# Antibody variants against a Pirellulaceae carboxypeptidase regulatory-like domain protein

The target is a carboxypeptidase regulatory-like domain-containing protein from Pirellulaceae, or possibly one domain of it.

Target sequence: MKSWTMGIIGVLALTALAGCNSNASVTGMVTAGGETVDGGSIVFRPLAEGVKPAIGKINADGGYSLVTAGNGGVQPGEYQVMYMPPDQKEDEAGRALGPPVKWRKFRAPSSPVSVDSGENDIPITLEKT

Starting antibody Fv: VH: EVQLVQSGAEVKKPGASVKVSCKASGYTFTNYMIHWVRQAPGQGLEWIGGIDPKDGSAFYRRKFQGRVTMTADTSTSTVYMELSSLRSEDTAVYYCARVYATDVYFPYWGQGTLVTVSS VL: DVQVTQSPSSLSASVGDRVTITCRSSESVSLAGFSDELSWYLHKPGKAPQLLIYEASKRASGVPDRFSGSGSGTDFTLTISSLQPEDFATYYCQQDYVFPLTFGQGTKVEIK

Predicted structure:
């Protein structure tokens, strides 16, 4: 991926950064400790400068599908995966309302993942922190 | 209690290198990235780069690419930032900072290390 | 790079005043409508920066409720509802939407 990215800083190459000649779609299943993760969001943060991150809400069945801001697909490249657990609801005194947010103490593996052009199925196994 | 303790102030000549350490405690060292941010006198904050101590992978802001190296020593829970080919404009306070979970904002900071580059 | 620009560069205020600082990004820092990747810090000379607000509006642990953040997309505001003596400092916004991470130039809040 490296040589065709052009590294266009300081030029009118925003379309090259946001809409390179290849689009990718990314879906997958999220698990933790052998269980399906049914809440929160998955974020793919690109390692390359200027490339926009992608995010997908985790469905009740543990599936996610990434979207980006704007109209482009996911740009192929190397990404760091992040897990955003759901917010914990609180009362006016800051005490937790309801049961603790499940998965709050989990994170995505730190190793980068590769996104290729076309369709990608990328399962995410969260790790306890 | 999360703590990041940095090495002491350094005085360097132009063209030299400096290596600043950041010793982490109060959490599992390999679970969180450490980033470096500097502030030159009279200037704002400037991000330099970050390192994942789990596998030692690092990434740098482009202006520092080729002059900065970040490493991690899991046996001592210490991150290092080395900046080479020093110039007077590299005079700054250098901070290490730990992310919250996998996010890239910084609830925990080291105390700062003054690096002075003068002839 | 995404630039973030603060206004004003400095202000003078008295204890008890309501203070408003703005931050404008050169492009949207909205993560596809899920969150806004914008944080606020307080910085005093000789001290490390202190995180106040993350994701535009969420208050960091231990931060007094007189600090609040608002805004979305490109326009963000930090509000201090009743300025206290310990609040005289320089304030920075930071975007973490895309690399490189960038900070605003700072807003110095001085005692009148």
């Amino acid at each position: 991926m490296k040589s065709w990215t052009m590294g266009i800083i300081g030029v009118l190459a925003l379309t090259a950064l946001a809409g390179c000649n290849s689009n990718a779609s990314v879906t997958g299943m999220v698990t933790a400790g052998g269980e399906t993760v049914d809440g929160g969001s998955i974020v793919f943060r690109p390692l390359a400068e200027g490339v926009k991150p992608a995010i997908g809400k985790i469905n009740a069945d543990g599936g996610y599908s990434l979207v980006t801001a704007g109209n482009g697909g996911v740009q192929p490249g190397e990404y760091q995966v992040m897990y955003m657990p759901p917010d914990q609801k609180e009362d006016e005194a800051g005490r937790a309302l309801g049961p603790p947010v499940k998965w709050r103490k989990f994170r995505a593996p730190s190793s980068p993942v590769s996104v290729d052009s076309g369709e990608n199925d990328i399962p995410i196994t969260l790790e306890k922190t | 209690e999360v703590q990041l303790v940095q090495s002491g102030a350094e005085v360097k000549k132009p063209g030299a290198s400096v290596k600043v350490s950041c010793k982490a405690s109060g959490y599992t060292f390999t679970n969180y990235m450490i980033h470096w941010v500097r502030q030159a006198p009279g200037q704002g904050l400037e991000w330099i780069g970050g390192i994942d101590p789990k596998d030692g992978s690092a990434f740098y802001r482009r202006k520092f690419q080729g002059r900065v190296t970040m490493t991690a020593d899991t046996s001592t829970s210490t991150v290092y930032m080395e900046l080479s080919s020093l110039r007077s404009e590299d005079t700054a306070v250098y901070y290490c900072a730990r992310v919250y979970a996998t996010d890239v904002y910084f609830p925990y900071w080291g105390q700062g290390t003054l690096v002075t580059v003068s002839s | 790079d995404v630039q973030v620009t603060q206004s004003p560069s400095s202000l003078s205020a008295s204890v008890g005043d309501r203070v408003t600082i703005t931050c404008r990004s050169s492009e949207s820092v909205s993560l596809a409508g899920f969150s806004d990747e914008l944080s606020w810090y307080l910085h005093k000379p000789g001290k490390a920066p202190q995180l106040l607000i993350y994701e535009a509006s969420k208050r960091a642990s231990g931060v007094p409720d007189r600090f609040s953040g608002s805004g979305s997309g490109t326009d963000f505001t930090l509000t201090i509802s009743s300025l206290q003596p310990e609040d005289f400092a320089t304030y920075y916004c930071q975007q973490d939407y895309v690399f490189p991470l960038t900070f605003g130039q700072g807003t110095k809040v001085e005692i009148k």

Numbering is sequential along each chain. The site on the target combines a strand surface, carrying Val43, Arg45, Ile55, Gln80 and Met82, with loops running from Leu47 to Pro53 and from Arg107 to Pro112. All structures and binding outcomes here are computed predictions, with nothing measured.

At the start, light-chain CDR-L3 lies along target Glu49 to Pro53, CDR-L1 covers target Val43 and Ile55, and heavy-chain CDR-H3 meets target Arg45 and Met82.

## 1. Light-chain Val98 to Trp

Light-chain Val98 to Trp scores far below the starting design. In CDR-L3, the valine rests against target Lys52. The variant has no reliably modelled pose, so it is only an inference that an indole is too bulky beside this loop.

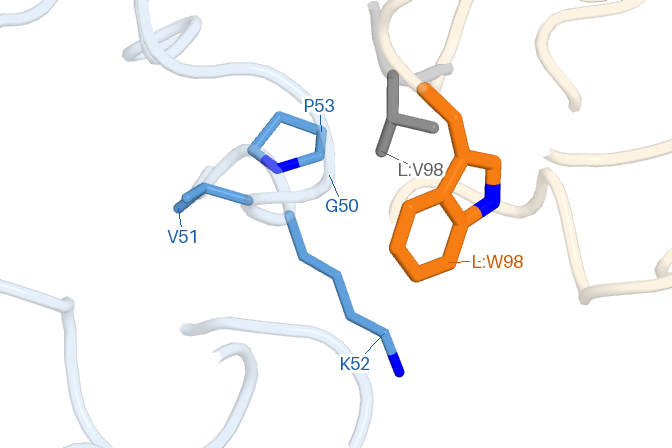
Light-chain Val98 to Trp is overlaid on the earlier pose near target Gly50 to Pro53, with the old side chain gray, the new one orange and the target blue. Here and below, any dashes link polar atoms that lie close in one sampled model; the description keeps to bonds found in a majority of the models.

## 2. Light-chain Phe99 to Trp

Light-chain Phe99 to Trp is predicted to be harmful relative to the start. This CDR-L3 phenylalanine lies against target Glu49 and shares a main-chain hydrogen bond with target Gly50. A larger ring might disturb that close approach, although the variant cannot be placed with confidence.

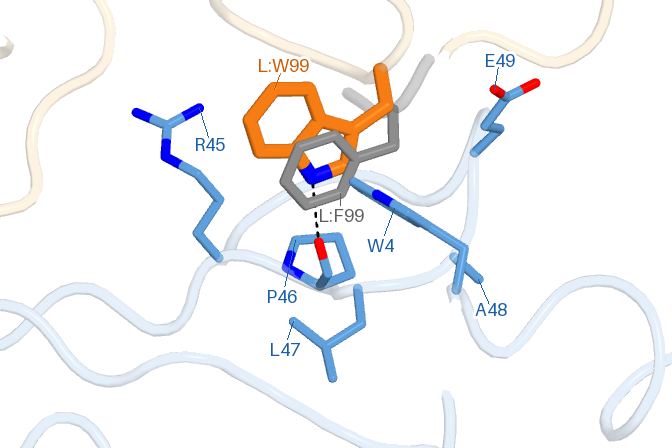
Light-chain Phe99 to Trp is shown beside target Arg45 to Glu49.

## 3. Light-chain Tyr97 to Gly

With light-chain Tyr97 to Gly, the design scores far below the start. The tyrosine, also in CDR-L3, covers target Lys52 and Pro53, and no dependable pose emerges without it. Glycine removes the packing surface and loosens the backbone, and either could account for the loss.

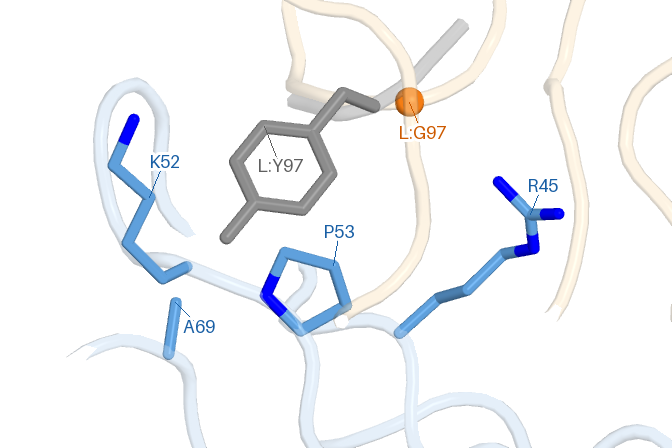
Light-chain Tyr97 to Gly is shown with target Arg45, Lys52, Pro53 and Ala69.

## 4. Heavy-chain Met33 to Gln and Asp52 to Gln

Heavy-chain Met33 to Gln and Asp52 to Gln are together predicted to be harmless, scoring about level with the start, which is retained. The original residues, in CDR-H1 and CDR-H2, only graze target Gln80 and Ser110 respectively. The glutamines hydrogen-bond to those partners, but such bonds may merely replace ones made to water.

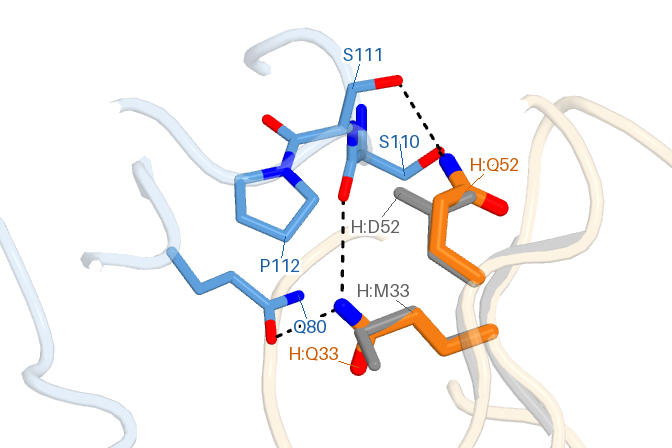
Heavy-chain Met33 to Gln and Asp52 to Gln appear near target Gln80 and Ser110, with the old binder overlaid on the new pose.

## 5. Heavy-chain Asp52 to Leu

Heavy-chain Asp52 to Leu scores above the start and gives the best design so far. Where the aspartate hardly reaches target Ser110, leucine packs against it. This step isolates the mutation, and suggests that nonpolar cover suits this part of CDR-H2 better than a charge or an amide, both costly to strip of water.

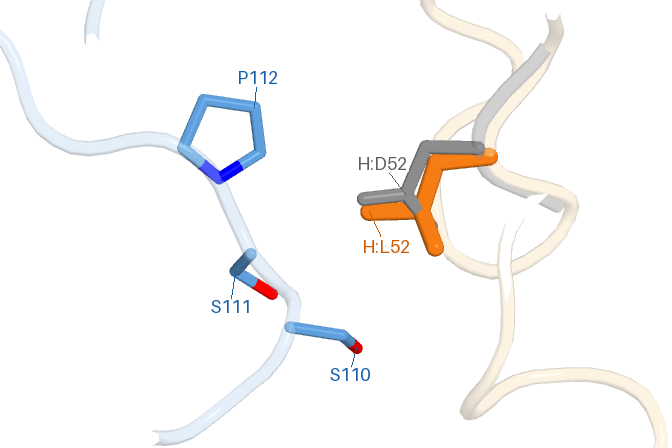
Heavy-chain Asp52 to Leu faces target Ser110 to Pro112, with the old binder overlaid on the new pose.

## 6. Heavy-chain Lys54 to Tyr and light-chain Phe34 to Asn

Adding heavy-chain Lys54 to Tyr and light-chain Phe34 to Asn to the best design so far is predicted to be very harmful. The CDR-H2 lysine only brushes target Ser111, while the CDR-L1 phenylalanine sits on target Ile55. Losing that hydrophobic contact is a plausible cause, but the new pose is uncertain and the mutations cannot be separated.

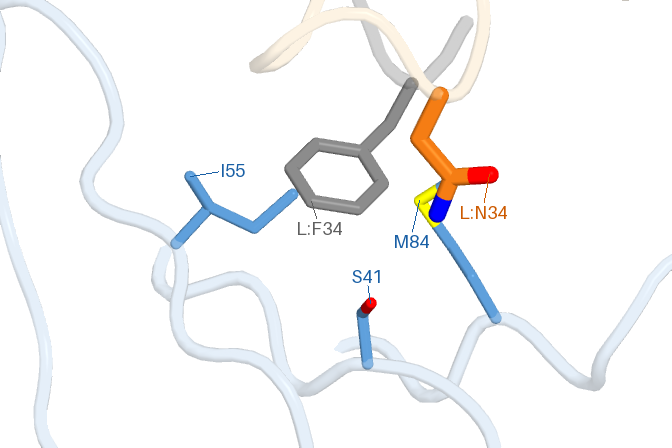
Light-chain Phe34 to Asn is overlaid on the earlier pose near target Ser41, Ile55 and Met84.

## 7. Heavy-chain Asp103 to Val and light-chain Tyr97 to Trp

Heavy-chain Asp103 to Val with light-chain Tyr97 to Trp scores below the best design so far. In CDR-H3, valine keeps the aspartate's contact with target Met82. The tryptophan extends beyond target Pro53 to Lys52 and Ala69, while light-chain Leu31 trades target Val43 and Pro53 for Ile55 and Ala69. Heavy-chain Asn31 also loses its backbone hydrogen bond to target Ser110, so the rearrangement may cost more than the added surface returns.

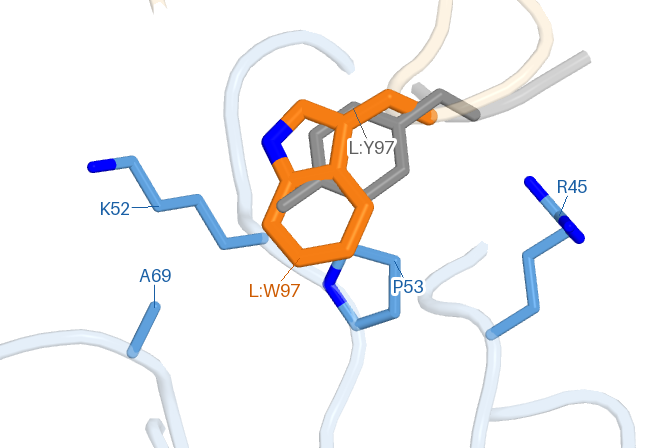
Light-chain Tyr97 to Trp is shown with target Arg45, Lys52, Pro53 and Ala69.

## 8. Heavy-chain Met33 to Trp and light-chain Val98 to Gln

The pairing of heavy-chain Met33 to Trp and light-chain Val98 to Gln is predicted to be very helpful, and both are carried forward. The methionine had been resting on target Gln80. Tryptophan instead lies against target Pro112 and hydrogen-bonds to the backbone of Ser110, a good use of a flat ring bearing an NH donor.

The glutamine exchanges valine's contact with target Lys52 for packing on Gly50 and a hydrogen bond to the Val51 backbone. Nearby, light-chain Phe99 gains target Gln80 and loses Pro46. Both new side chains engage the main chain of a target loop, and either or both could supply the gain.

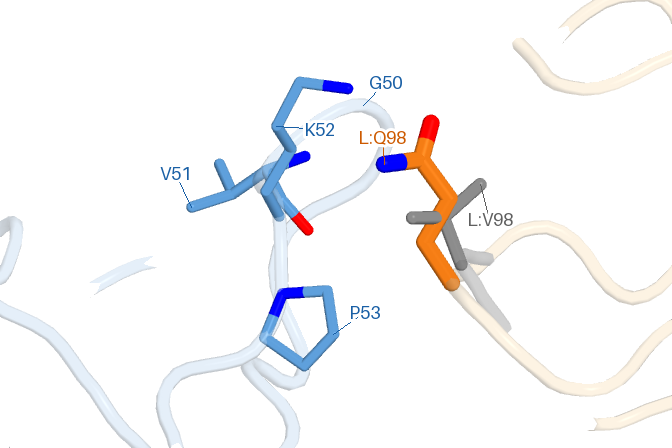
Light-chain Val98 to Gln is shown along target Gly50 to Pro53.

## 9. Heavy-chain Val104 to Ala and light-chain Phe34 to Ile

Heavy-chain Val104 to Ala with light-chain Phe34 to Ile scores above the best design so far and replaces it. Isoleucine keeps the phenylalanine's contact with target Ile55 and restores one with Lys57. In CDR-H3, alanine largely gives up valine's packing on target Arg45, and the backbone of heavy-chain Thr102 now hydrogen-bonds to that arginine.

The salt bridge from light-chain Glu37 to target Arg45 is lost, as is the packing of heavy-chain Asp103 on target Met82. The smaller side chain may let CDR-H3 settle around the arginine, though neither mutation is tested alone.

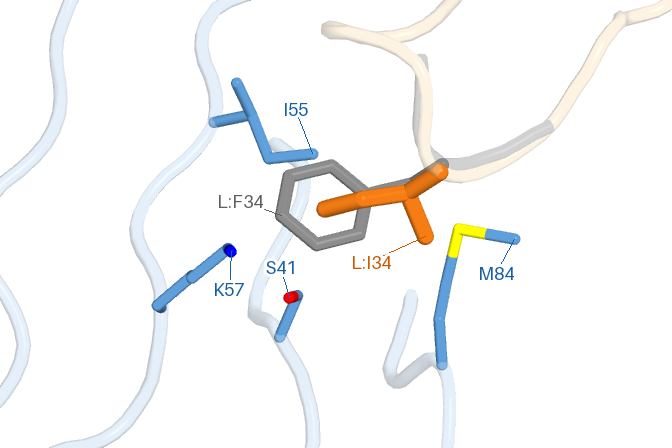
Light-chain Phe34 to Ile is shown with target Ser41, Ile55, Lys57 and Met84.

## 10. Heavy-chain Tyr32 to Phe and light-chain Pro100 to Trp

Combining heavy-chain Tyr32 to Phe and light-chain Pro100 to Trp is predicted to be very harmful. The CDR-H1 tyrosine leans on target Arg107 and the CDR-L3 proline on target Glu49; their replacements cannot be positioned reliably. Swapping a rigid proline for a bulky indole seems more disruptive than removing a hydroxyl, but this step cannot assign the loss.

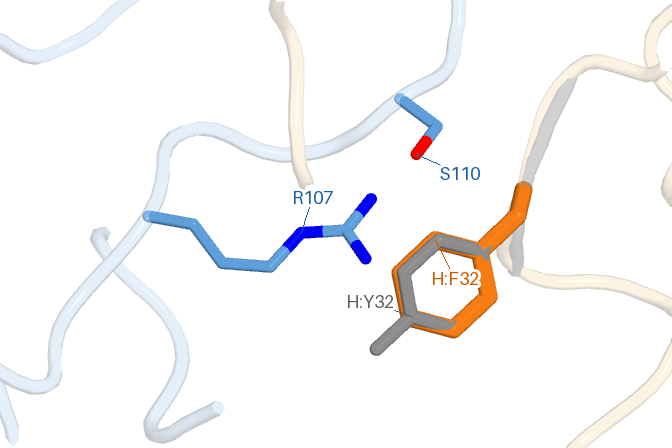
Heavy-chain Tyr32 to Phe is overlaid on the earlier pose beside target Arg107 and Ser110.

## 11. Heavy-chain Asn31 to Gln and light-chain Ile34 to Leu

Heavy-chain Asn31 to Gln with light-chain Ile34 to Leu scores about level with the best design so far and is not kept. In CDR-H1, the backbone hydrogen bond to target Ser110 survives while that to Arg107 goes. Leucine only skims target Ser41, Ile55 and Met84, so isoleucine's closer fit on Ile55 and Lys57 appears dispensable.

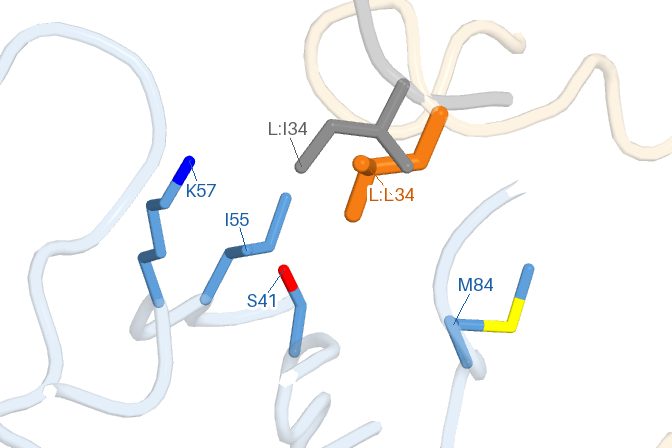
Light-chain Ile34 to Leu is shown near target Ser41, Ile55, Lys57 and Met84.

## 12. Heavy-chain Ala104 to Gln and light-chain Ile34 to Trp

With heavy-chain Ala104 to Gln and light-chain Ile34 to Trp, the variant scores below the best design so far. Glutamine reaches further than alanine, packing on target Arg45 and hydrogen-bonding to Gln80, and tryptophan adds target Ser41 to isoleucine's contacts. The salt bridge and packing lost in step 9 return. These added contacts do not explain the decline, though it fits a preference for less bulk at one or both positions.

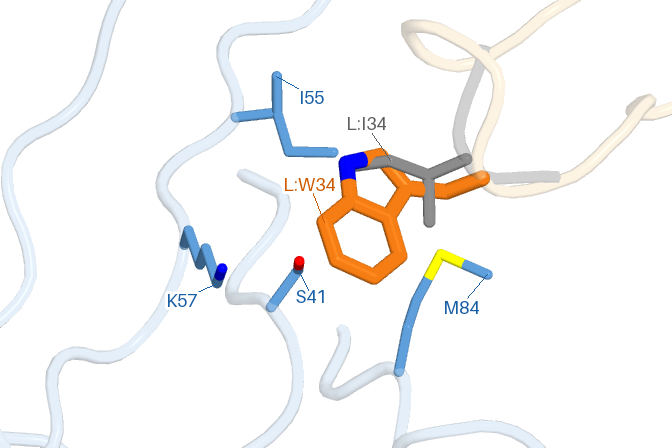
Light-chain Ile34 to Trp is shown near target Ser41, Ile55, Lys57 and Met84.

## 13. Heavy-chain Thr102 to Asn and light-chain Tyr97 to Phe

Heavy-chain Thr102 to Asn and light-chain Tyr97 to Phe are predicted to be harmless, but bring no gain and are left behind. The CDR-H3 asparagine retains threonine's hydrogen bonds to target Arg45 and Val81, and trades packing on Ser110 for bonds to the backbone of Ala108 and Pro109. Phenylalanine still covers target Pro53, suggesting that the tyrosine hydroxyl matters little.

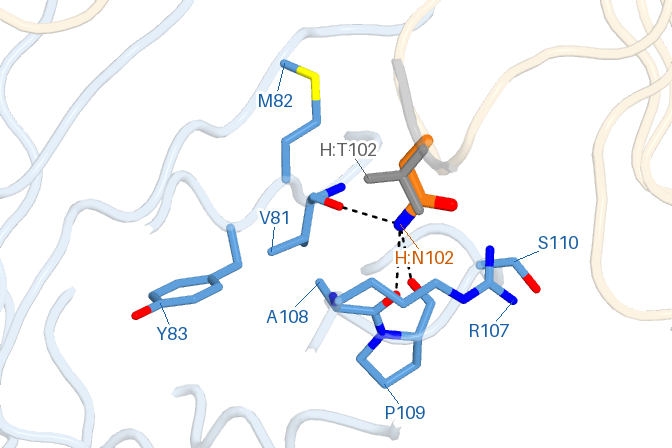
Heavy-chain Thr102 to Asn is shown with target Val81 to Tyr83 and Arg107 to Ser110.

## 14. Heavy-chain Thr102 to Ile and Asp103 to Tyr

Heavy-chain Thr102 to Ile and Asp103 to Tyr leave the prediction essentially unchanged, and the best design so far stands. Isoleucine keeps the backbone bond to target Arg45 and replaces threonine's side-chain hydrogen bond with packing on Val81 and Met82. Where aspartate made only glancing contact, tyrosine lies on target Met82 and Met84 and bonds to the Tyr83 backbone. This part of CDR-H3 seems to tolerate varied chemistry.

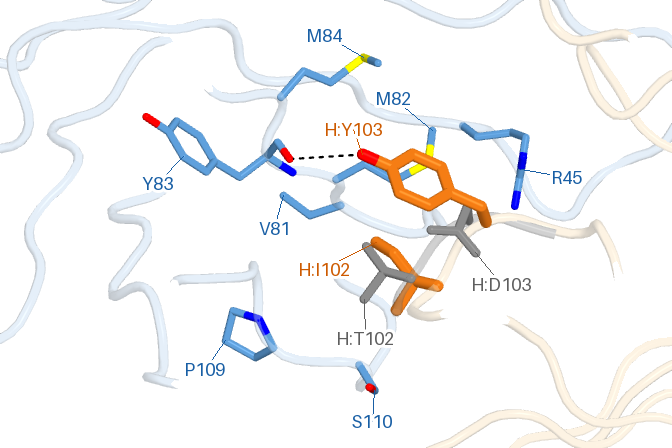
Heavy-chain Thr102 to Ile and Asp103 to Tyr are shown with target Arg45, Val81 to Met84 and Ser110.

## 15. Light-chain Leu31 to Met and Tyr97 to Leu

Light-chain Leu31 to Met with Tyr97 to Leu scores on a par with the best design so far and is not adopted. In CDR-L1, methionine keeps target Val43 and Pro53 and adds Ile55. The new leucine takes over tyrosine's packing on target Pro53, so an aromatic ring appears unnecessary there.

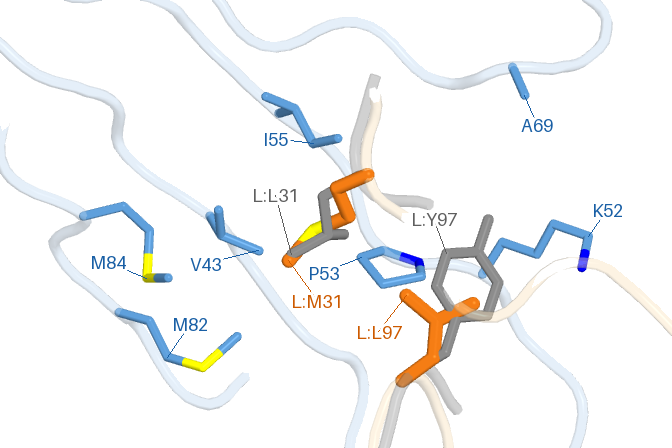
Light-chain Leu31 to Met and Tyr97 to Leu are shown around target Val43, Pro53 and Ile55.

## 16. Heavy-chain Trp33 to Leu and light-chain Pro100 to His

Heavy-chain Trp33 to Leu with light-chain Pro100 to His scores far below the best design so far. No trustworthy pose is available, but leucine cannot make tryptophan's hydrogen bond to target Ser110 and offers no flat face to Pro112. Histidine may also reshape CDR-L3 where proline meets target Glu49. Either mutation could be responsible.

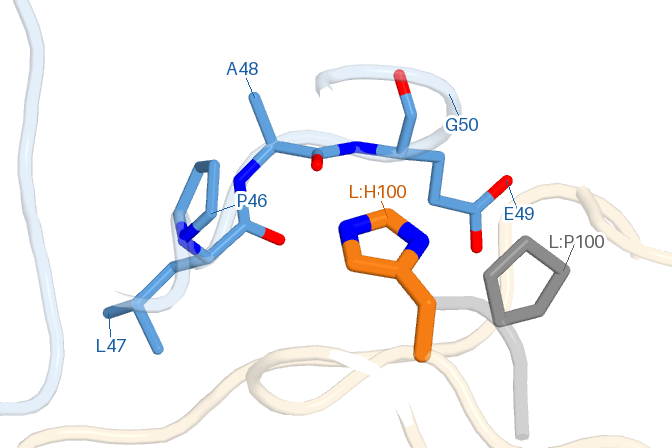
Light-chain Pro100 to His is overlaid on the earlier pose beside target Pro46 to Gly50.

## The best design and what the predictions favor

The best design overall comes from step 9. It carries heavy-chain Met33 to Trp, Asp52 to Leu and Val104 to Ala, with light-chain Phe34 to Ile and Val98 to Gln. It scores far above the start, with a confidently modelled interface.

Final sequence: VH: EVQLVQSGAEVKKPGASVKVSCKASGYTFTNYWIHWVRQAPGQGLEWIGGILPKDGSAFYRRKFQGRVTMTADTSTSTVYMELSSLRSEDTAVYYCARVYATDAYFPYWGQGTLVTVSS VL: DVQVTQSPSSLSASVGDRVTITCRSSESVSLAGISDELSWYLHKPGKAPQLLIYEASKRASGVPDRFSGSGSGTDFTLTISSLQPEDFATYYCQQDYQFPLTFGQGTKVEIK

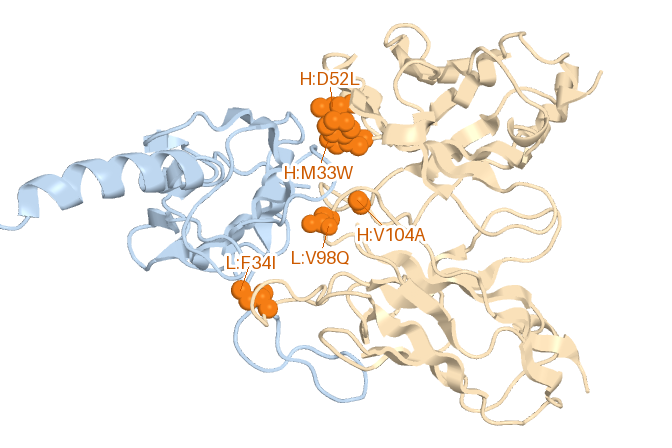
The whole final complex is shown with the target pale blue, the binder pale orange and side chains that differ from the start as orange spheres.

Against target Ser110 to Pro112, the predictions favor nonpolar packing from heavy-chain Leu52 and the ring and hydrogen-bond donor of heavy-chain Trp33. Along target Glu49 to Pro53, they favor light-chain Gln98, Phe99 and Pro100, with Tyr, Phe or Leu at light-chain position 97. Of the retained mutations, only heavy-chain Leu52 is supported in isolation.

Over the strands, they favor moderately sized hydrophobic residues at light-chain positions 31 and 34, covering target Val43 and Ile55. These go with a small residue at heavy-chain position 104 and a backbone hydrogen bond from heavy-chain position 102 to target Arg45, which Thr, Asn and Ile all provide.

The predictions disfavor tryptophan at light-chain positions 98 and 99 and glycine at 97. Paired mutations also caution against tryptophan at light-chain position 97, asparagine or tryptophan at light-chain position 34, and replacing light-chain Pro100. Extra contacts alone are a poor guide here, since several variants gain them without scoring any higher.